# A minibinder against a Mesorhizobium ferredoxin subunit

## The starting design

The target was the non-heme iron oxygenase ferredoxin subunit of Mesorhizobium sp. YM1C-6-2, and the binder was a 66-residue protein with three helices.

Target sequence: MAEENTAGAAPEWVLAAGAHALASEDAMRFTHGGKCIAVYNLSGSFYATSGICTHEHAFMSEGYIDGETVECPLHQGLFNIRTGAALSPPVTKNLQTFKTKVENGQVYVLVE

Starting binder sequence: LREYQIEMAYYRPEINRLKRAGDREMLAIYRSEYRALVAEYRRERARLAVAEAKATGQSVFAVLTQ

Folding the sequences together gives this model.
Amino acid sequence: MAEENTAGAAPEWVLAAGAHALASEDAMRFTHGGKCIAVYNLSGSFYATSGICTHEHAFMSEGYIDGETVECPLHQGLFNIRTGAALSPPVTKNLQTFKTKVENGQVYVLVE
Amino acid sequence: LREYQIEMAYYRPEINRLKRAGDREMLAIYRSEYRALVAEYRRERARLAVAEAKATGQSVFAVLTQ
Repeated sequence: MAEENTAGAAPEWVLAAGAHALASEDAMRFTHGGKCIAVYNLSGSFYATSGICTHEHAFMSEGYIDGETVECPLHQGLFNIRTGAALSPPVTKNLQTFKTKVENGQVYVLVE
Repeated sequence: LREYQIEMAYYRPEINRLKRAGDREMLAIYRSEYRALVAEYRRERARLAVAEAKATGQSVFAVLTQ
């Protein structure tokens, strides 16, 4: 089966950042294929979610991180970083999550 | 609610700066103050949402999720 120039949907591991470039309890914005993605470092474990809050257009990478939760910077809705679960008003819809891996000191995100 | 939001927006970049500087003592103080501020904001938002829900016939949840 040939996978050359497949339209649209093929998942792709995309380099997001060096693992040392993102401090613990911090996040960064990463854009690929028109998707805004937030990448989080939680004590050396890396996670990725949609970078846009599900309530209003705000960058999740600018949110306040406490433990495994991130607070949207605009209206302080809470999400679980690992699962994307919406935890408090005004957010009601979960963030999409993306798989991550670290290889050779580099963080990759699986983008579809 | 605007005054809370202005103050929260001041704290977030300062917390990030203190994280990067490794100033653990000041970071703990700023995080504590920020959490208290957010708690007050949420309580006031809830009180206002109850009043609006009563005035408009909406549920409190609908007002809070606007």

All structures and binding changes here were computed, and none was confirmed by measurement.

Helices 1 and 2 of the binder lay against the target's Tyr64, Glu71, Pro73 and Gln76, while their arginines formed salt bridges with the target's acidic Glu25, Asp26 and Asp66. Helix 3 rested against target Thr92, and the last binder residue reached target His55. Each mutant was compared with the reference, the best design up to that point, which at first was the starting design.

## Contacts across the three helices

M8P, in helix 1, was predicted to impair binding. Met8 had rested against target Gln76, whereas the mutant could not be placed reliably on the target. Proline lacks a backbone amide hydrogen and probably disturbed the helix.

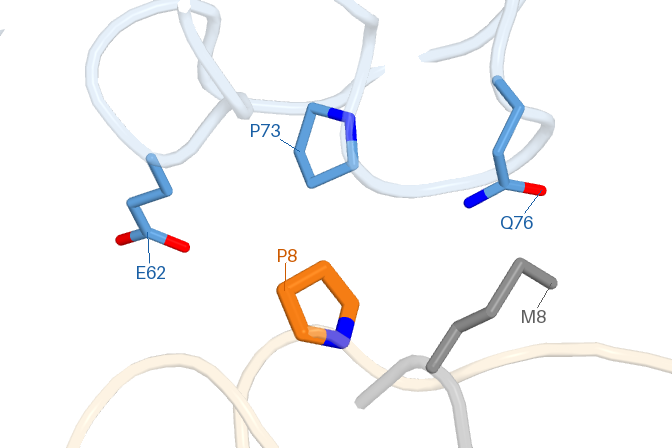
M8P overlaid on the reference pose, with the old side chain gray, the new one orange, and target Glu62, Pro73 and Gln76 blue. Each close-up shows one of several predicted models, with close polar atoms joined by dashes; some don't hold up in repeat predictions, and the text doesn't count them.

R35Y, in helix 2, gave a predicted loss. Arg35 had formed a salt bridge with target Asp66, and with tyrosine the binding arrangement became uncertain. A bulky, rigid ring may have fitted this site poorly.

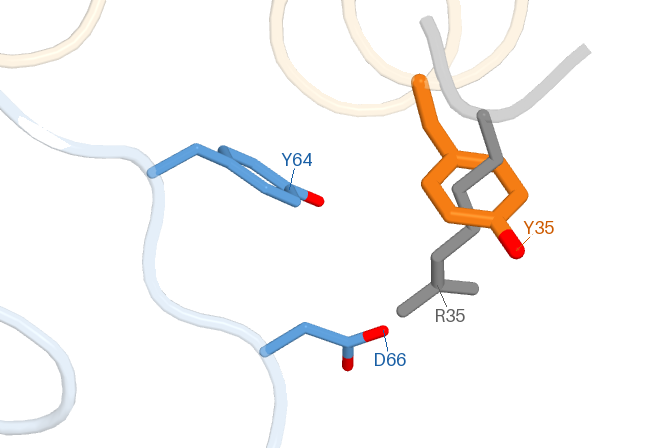
R35Y with target Tyr64 and Asp66.

Q66K, at the binder's C-terminus, was predicted to be harmless. Both glutamine and lysine made a backbone hydrogen bond to target His55, an interaction that needs no particular side chain.

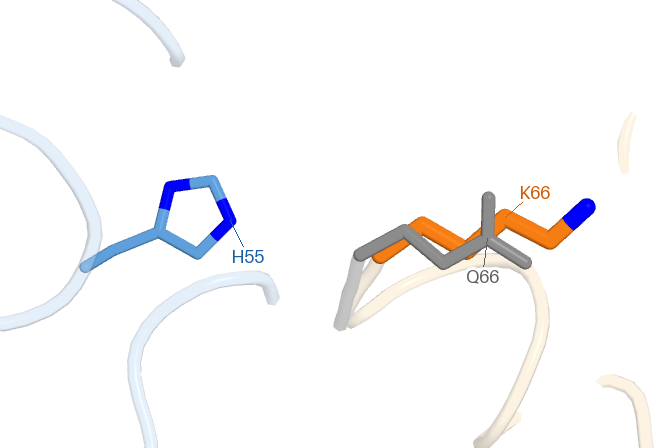
Q66K with target His55.

L64W, in helix 3, left predicted binding about the same. Leu64 had only grazed target Pro89 and Pro90, while tryptophan settled against Pro89. Binder Arg45 lost its hydrogen bond to the backbone of target His75, perhaps offsetting the closer fit.

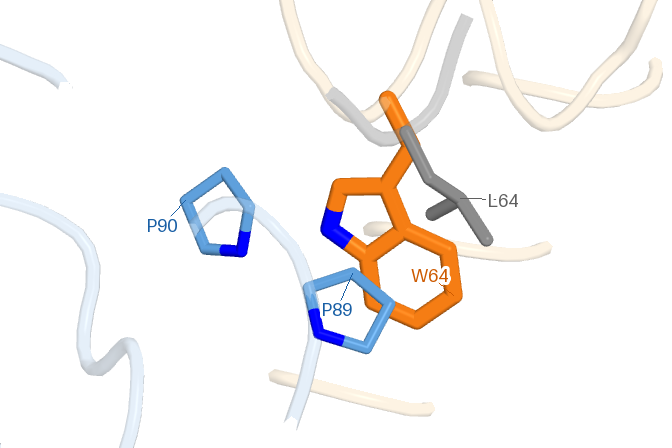
L64W with target Pro89 and Pro90.

L64Q brought a large predicted loss. The leucine's light touch on the target prolines gave way to a complex with no dependable geometry. Since tryptophan was tolerated, the position probably needed a hydrophobic group, possibly to hold helix 3 in place.

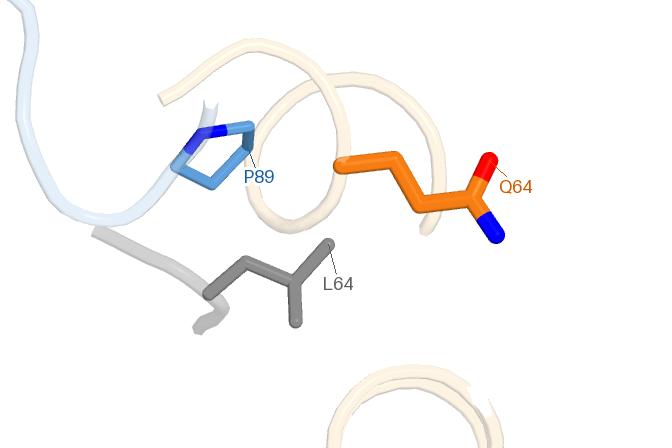
L64Q overlaid on the reference pose, with target Pro89.

## Helix 1

R12H was predicted to be harmful. Arg12 had lain against target Tyr64 and Pro73 and hydrogen-bonded to the Pro73 backbone. The shorter histidine only brushed Tyr64, and a new hydrogen bond from binder Arg45 to the backbone of target Pro89 apparently did not compensate.

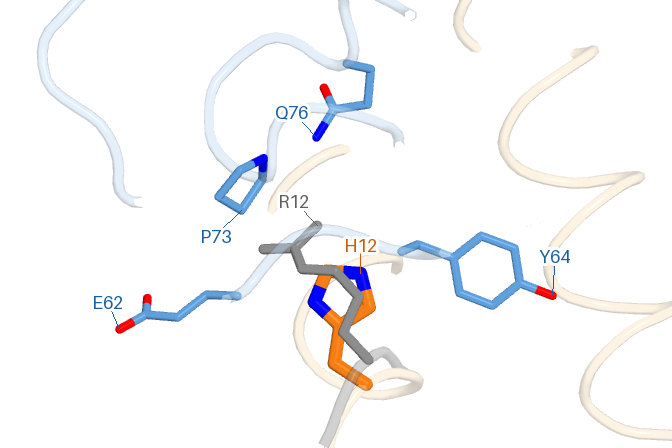
R12H with target Glu62, Tyr64, Pro73 and Gln76.

R20K made no appreciable difference to predicted binding. Arginine's salt bridge with target Asp26 faded to a marginal contact with lysine. Keeping a positive charge nearby may have been enough.

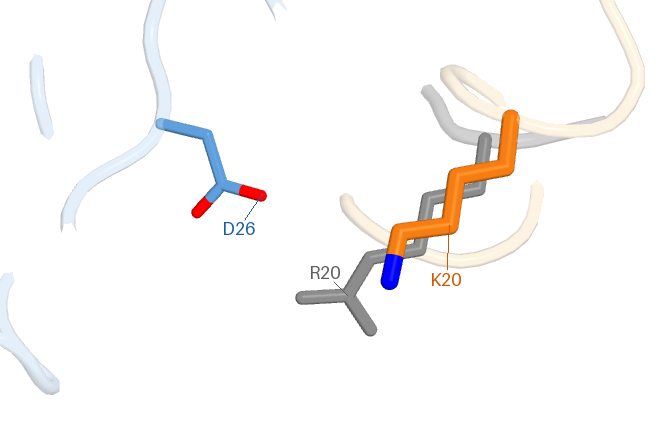
R20K with target Asp26.

M8L was also predicted to be harmless. Leucine leaned on target Gln76 as methionine had, suggesting that either nonpolar, helix-friendly residue could fill the space.

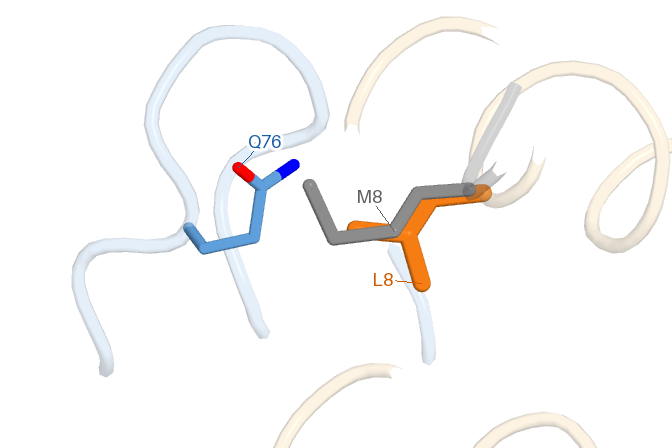
M8L with target Gln76.

N16K produced a large predicted gain and became the reference. Asn16 had made no lasting contact with the target. Lysine formed a salt bridge with target Asp26, hydrogen-bonded to the backbones of Ala27 and Ser61, and lay against Glu62. Its length probably let the charged amine reach a cluster of oxygen atoms that asparagine had left unused.

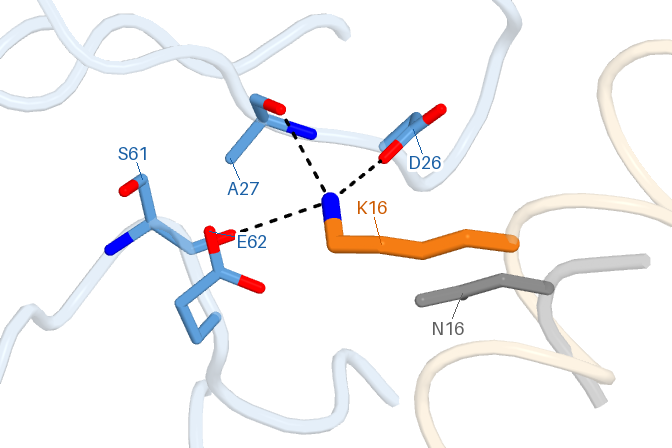
N16K with target Asp26, Ala27, Ser61 and Glu62.

With Q5M, predicted binding was essentially unchanged. Gln5's hydrogen bond to the backbone of target Leu74 was exchanged for nonpolar contact with the same residue, seemingly an even trade. A salt bridge that the reference had between binder Arg42 and target Glu71 also disappeared.

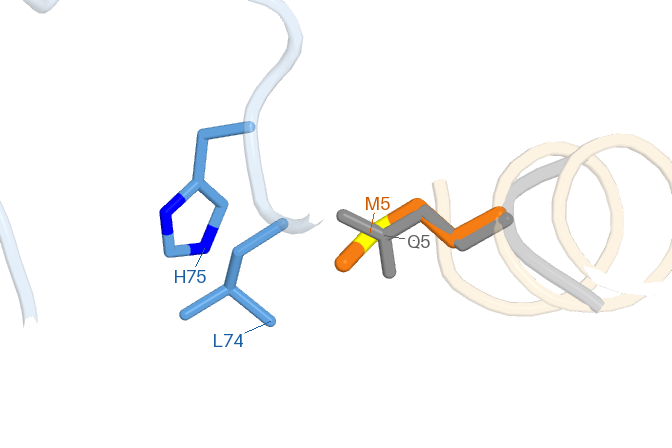
Q5M with target Leu74 and His75.

## The face over target Tyr64 and Gln76

R35E was predicted to improve binding, and this mutant, which retained Lys16, became the reference. Arg35 had hydrogen-bonded to target Tyr64 and paired with target Asp66. Glutamate kept a hydrogen bond to Tyr64 and also nestled against it, while binder Arg31 gained a hydrogen bond to the backbone of target Ile65. These contacts apparently outweighed placing a negative charge near Asp66. The earlier loss with tyrosine was therefore unlikely to reflect the missing salt bridge alone.

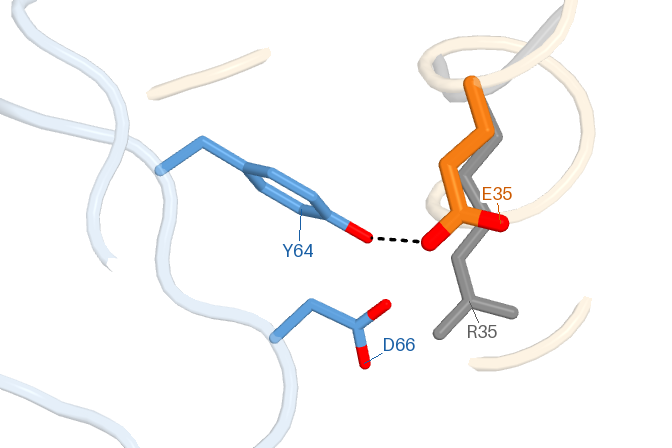
R35E with target Tyr64 and Asp66.

R12K caused a large predicted loss. In this reference, Arg12 hydrogen-bonded to the backbones of target Glu62 and Pro73 and lay across Gly63, Tyr64 and Pro73. Lysine kept only the bond to Pro73. Together with the histidine mutant, this suggested that the site needed arginine's reach and flat guanidinium group, and that charge alone was insufficient.

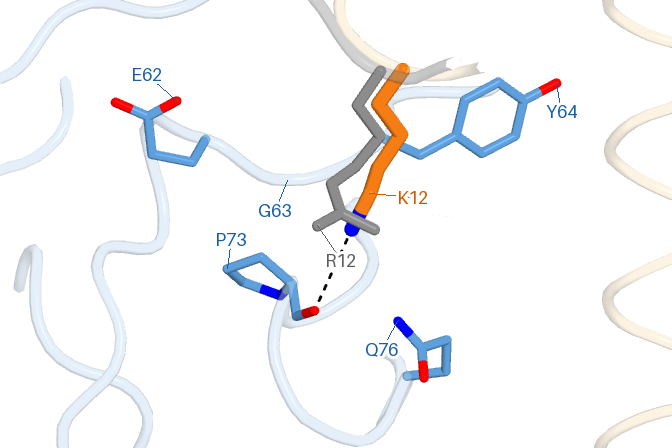
R12K with target Glu62, Gly63, Tyr64, Pro73 and Gln76.

R42A, in helix 2, was predicted to impair binding. Arg42 had hydrogen-bonded to the backbone of target Gln76 and rested on Leu78, both out of alanine's reach. Binder Arg31 gained a hydrogen bond to target Tyr64, which seemingly did not cover the deficit.

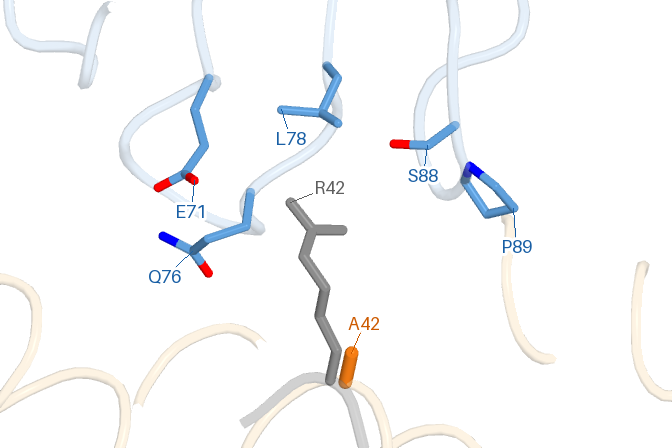
R42A with target Glu71, Gln76, Leu78, Ser88 and Pro89.

For E35P the result was a predicted loss. Proline gave up glutamate's hydrogen bond to target Tyr64 and hardly met that residue. Binder Arg12 and Arg31 also stopped lying against Tyr64, and Arg31 lost its bond to the target Ile65 backbone. Distortion of helix 2 could explain such widespread changes.

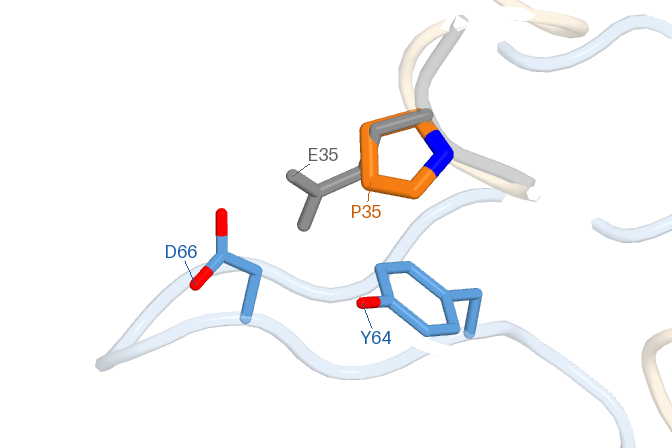
E35P with target Tyr64 and Asp66.

## The rim of the interface

Q66Y was predicted to be very harmful. The binder's last residue lost its backbone hydrogen bond to target His55 and made only glancing contact with Pro89. Binder Tyr41 came away from target Gln76, and binder Thr65 from target Thr92. The ring may have displaced the end of the chain in a way that flexible lysine had not.

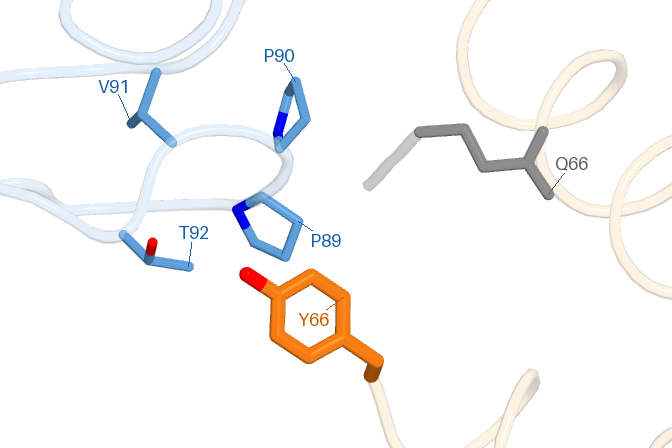
Q66Y with the old binder overlaid on the new pose, showing target Pro89, Pro90, Val91 and Thr92.

R20M, in helix 1, led to a predicted loss. Arg20 had only skimmed target Ala23 and Asp26 in this reference, and methionine made no persistent contact. Binder Arg12 lost its contact with target Tyr64, though Arg45 gained a hydrogen bond to the target Pro89 backbone. Given the earlier tolerance of lysine, a positive charge near this acidic patch may have mattered even without close contact.

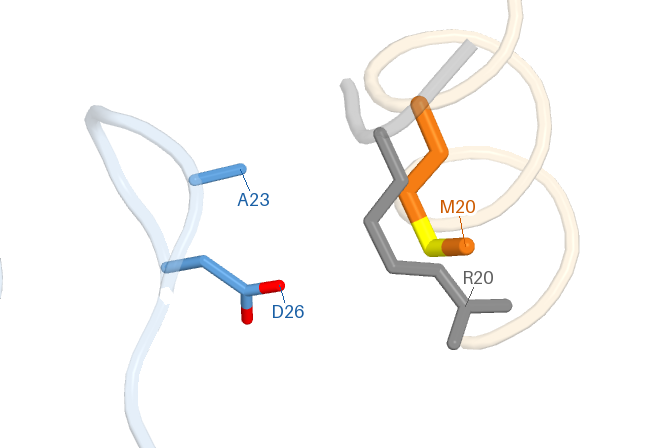
R20M with target Ala23 and Asp26.

V38N, in helix 2, was predicted to be harmless and was not carried forward. Valine had scarcely reached target Glu71, whereas asparagine hydrogen-bonded to it. Binder Tyr41 gained a hydrogen bond to target Gln76, but binder Tyr34 no longer lay against Glu71, so the changes may have cancelled.

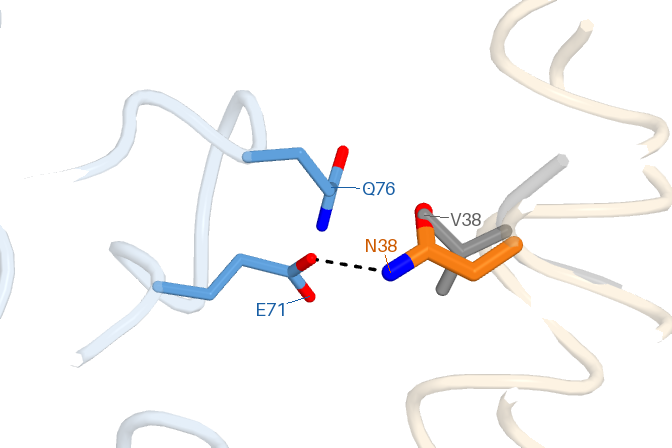
V38N with target Glu71 and Gln76.

## The final design

The best design carried N16K and R35E. It showed a large predicted gain over the start, and its interface was modelled with confidence.

Final binder sequence: LREYQIEMAYYRPEIKRLKRAGDREMLAIYRSEYEALVAEYRRERARLAVAEAKATGQSVFAVLTQ

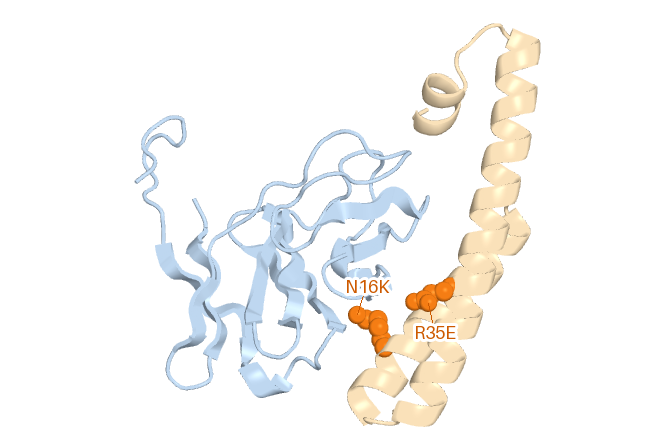
The final complex, with the target pale blue, the binder pale orange, and the side chains that differ from the start as orange spheres.

## What the target wants from a binder

The predictions favored long, basic side chains facing the target's acidic residues and exposed backbone oxygens. Binder position 12 did best with arginine spanning target Glu62 and Pro73, and position 16 with lysine reaching target Asp26. Arg42 was preferred to alanine beside target Gln76 and Leu78, and position 20 accepted arginine or lysine.

Target Tyr64 was a hub, surrounded by binder Arg12, Ile15, Arg31, Tyr34 and Glu35, although Ile15, Arg31 and Tyr34 were never varied. Glutamate was favored at position 35 despite the nearby target Asp66, so charge matching alone was an incomplete guide. Hydrophobic residues suited binder positions 8 and 64, and flexible polar ones suited position 66.

The predictions argued against proline at helical positions 8 and 35, tyrosine at 35 or 66, histidine or lysine at 12, methionine at 20, and glutamine at 64.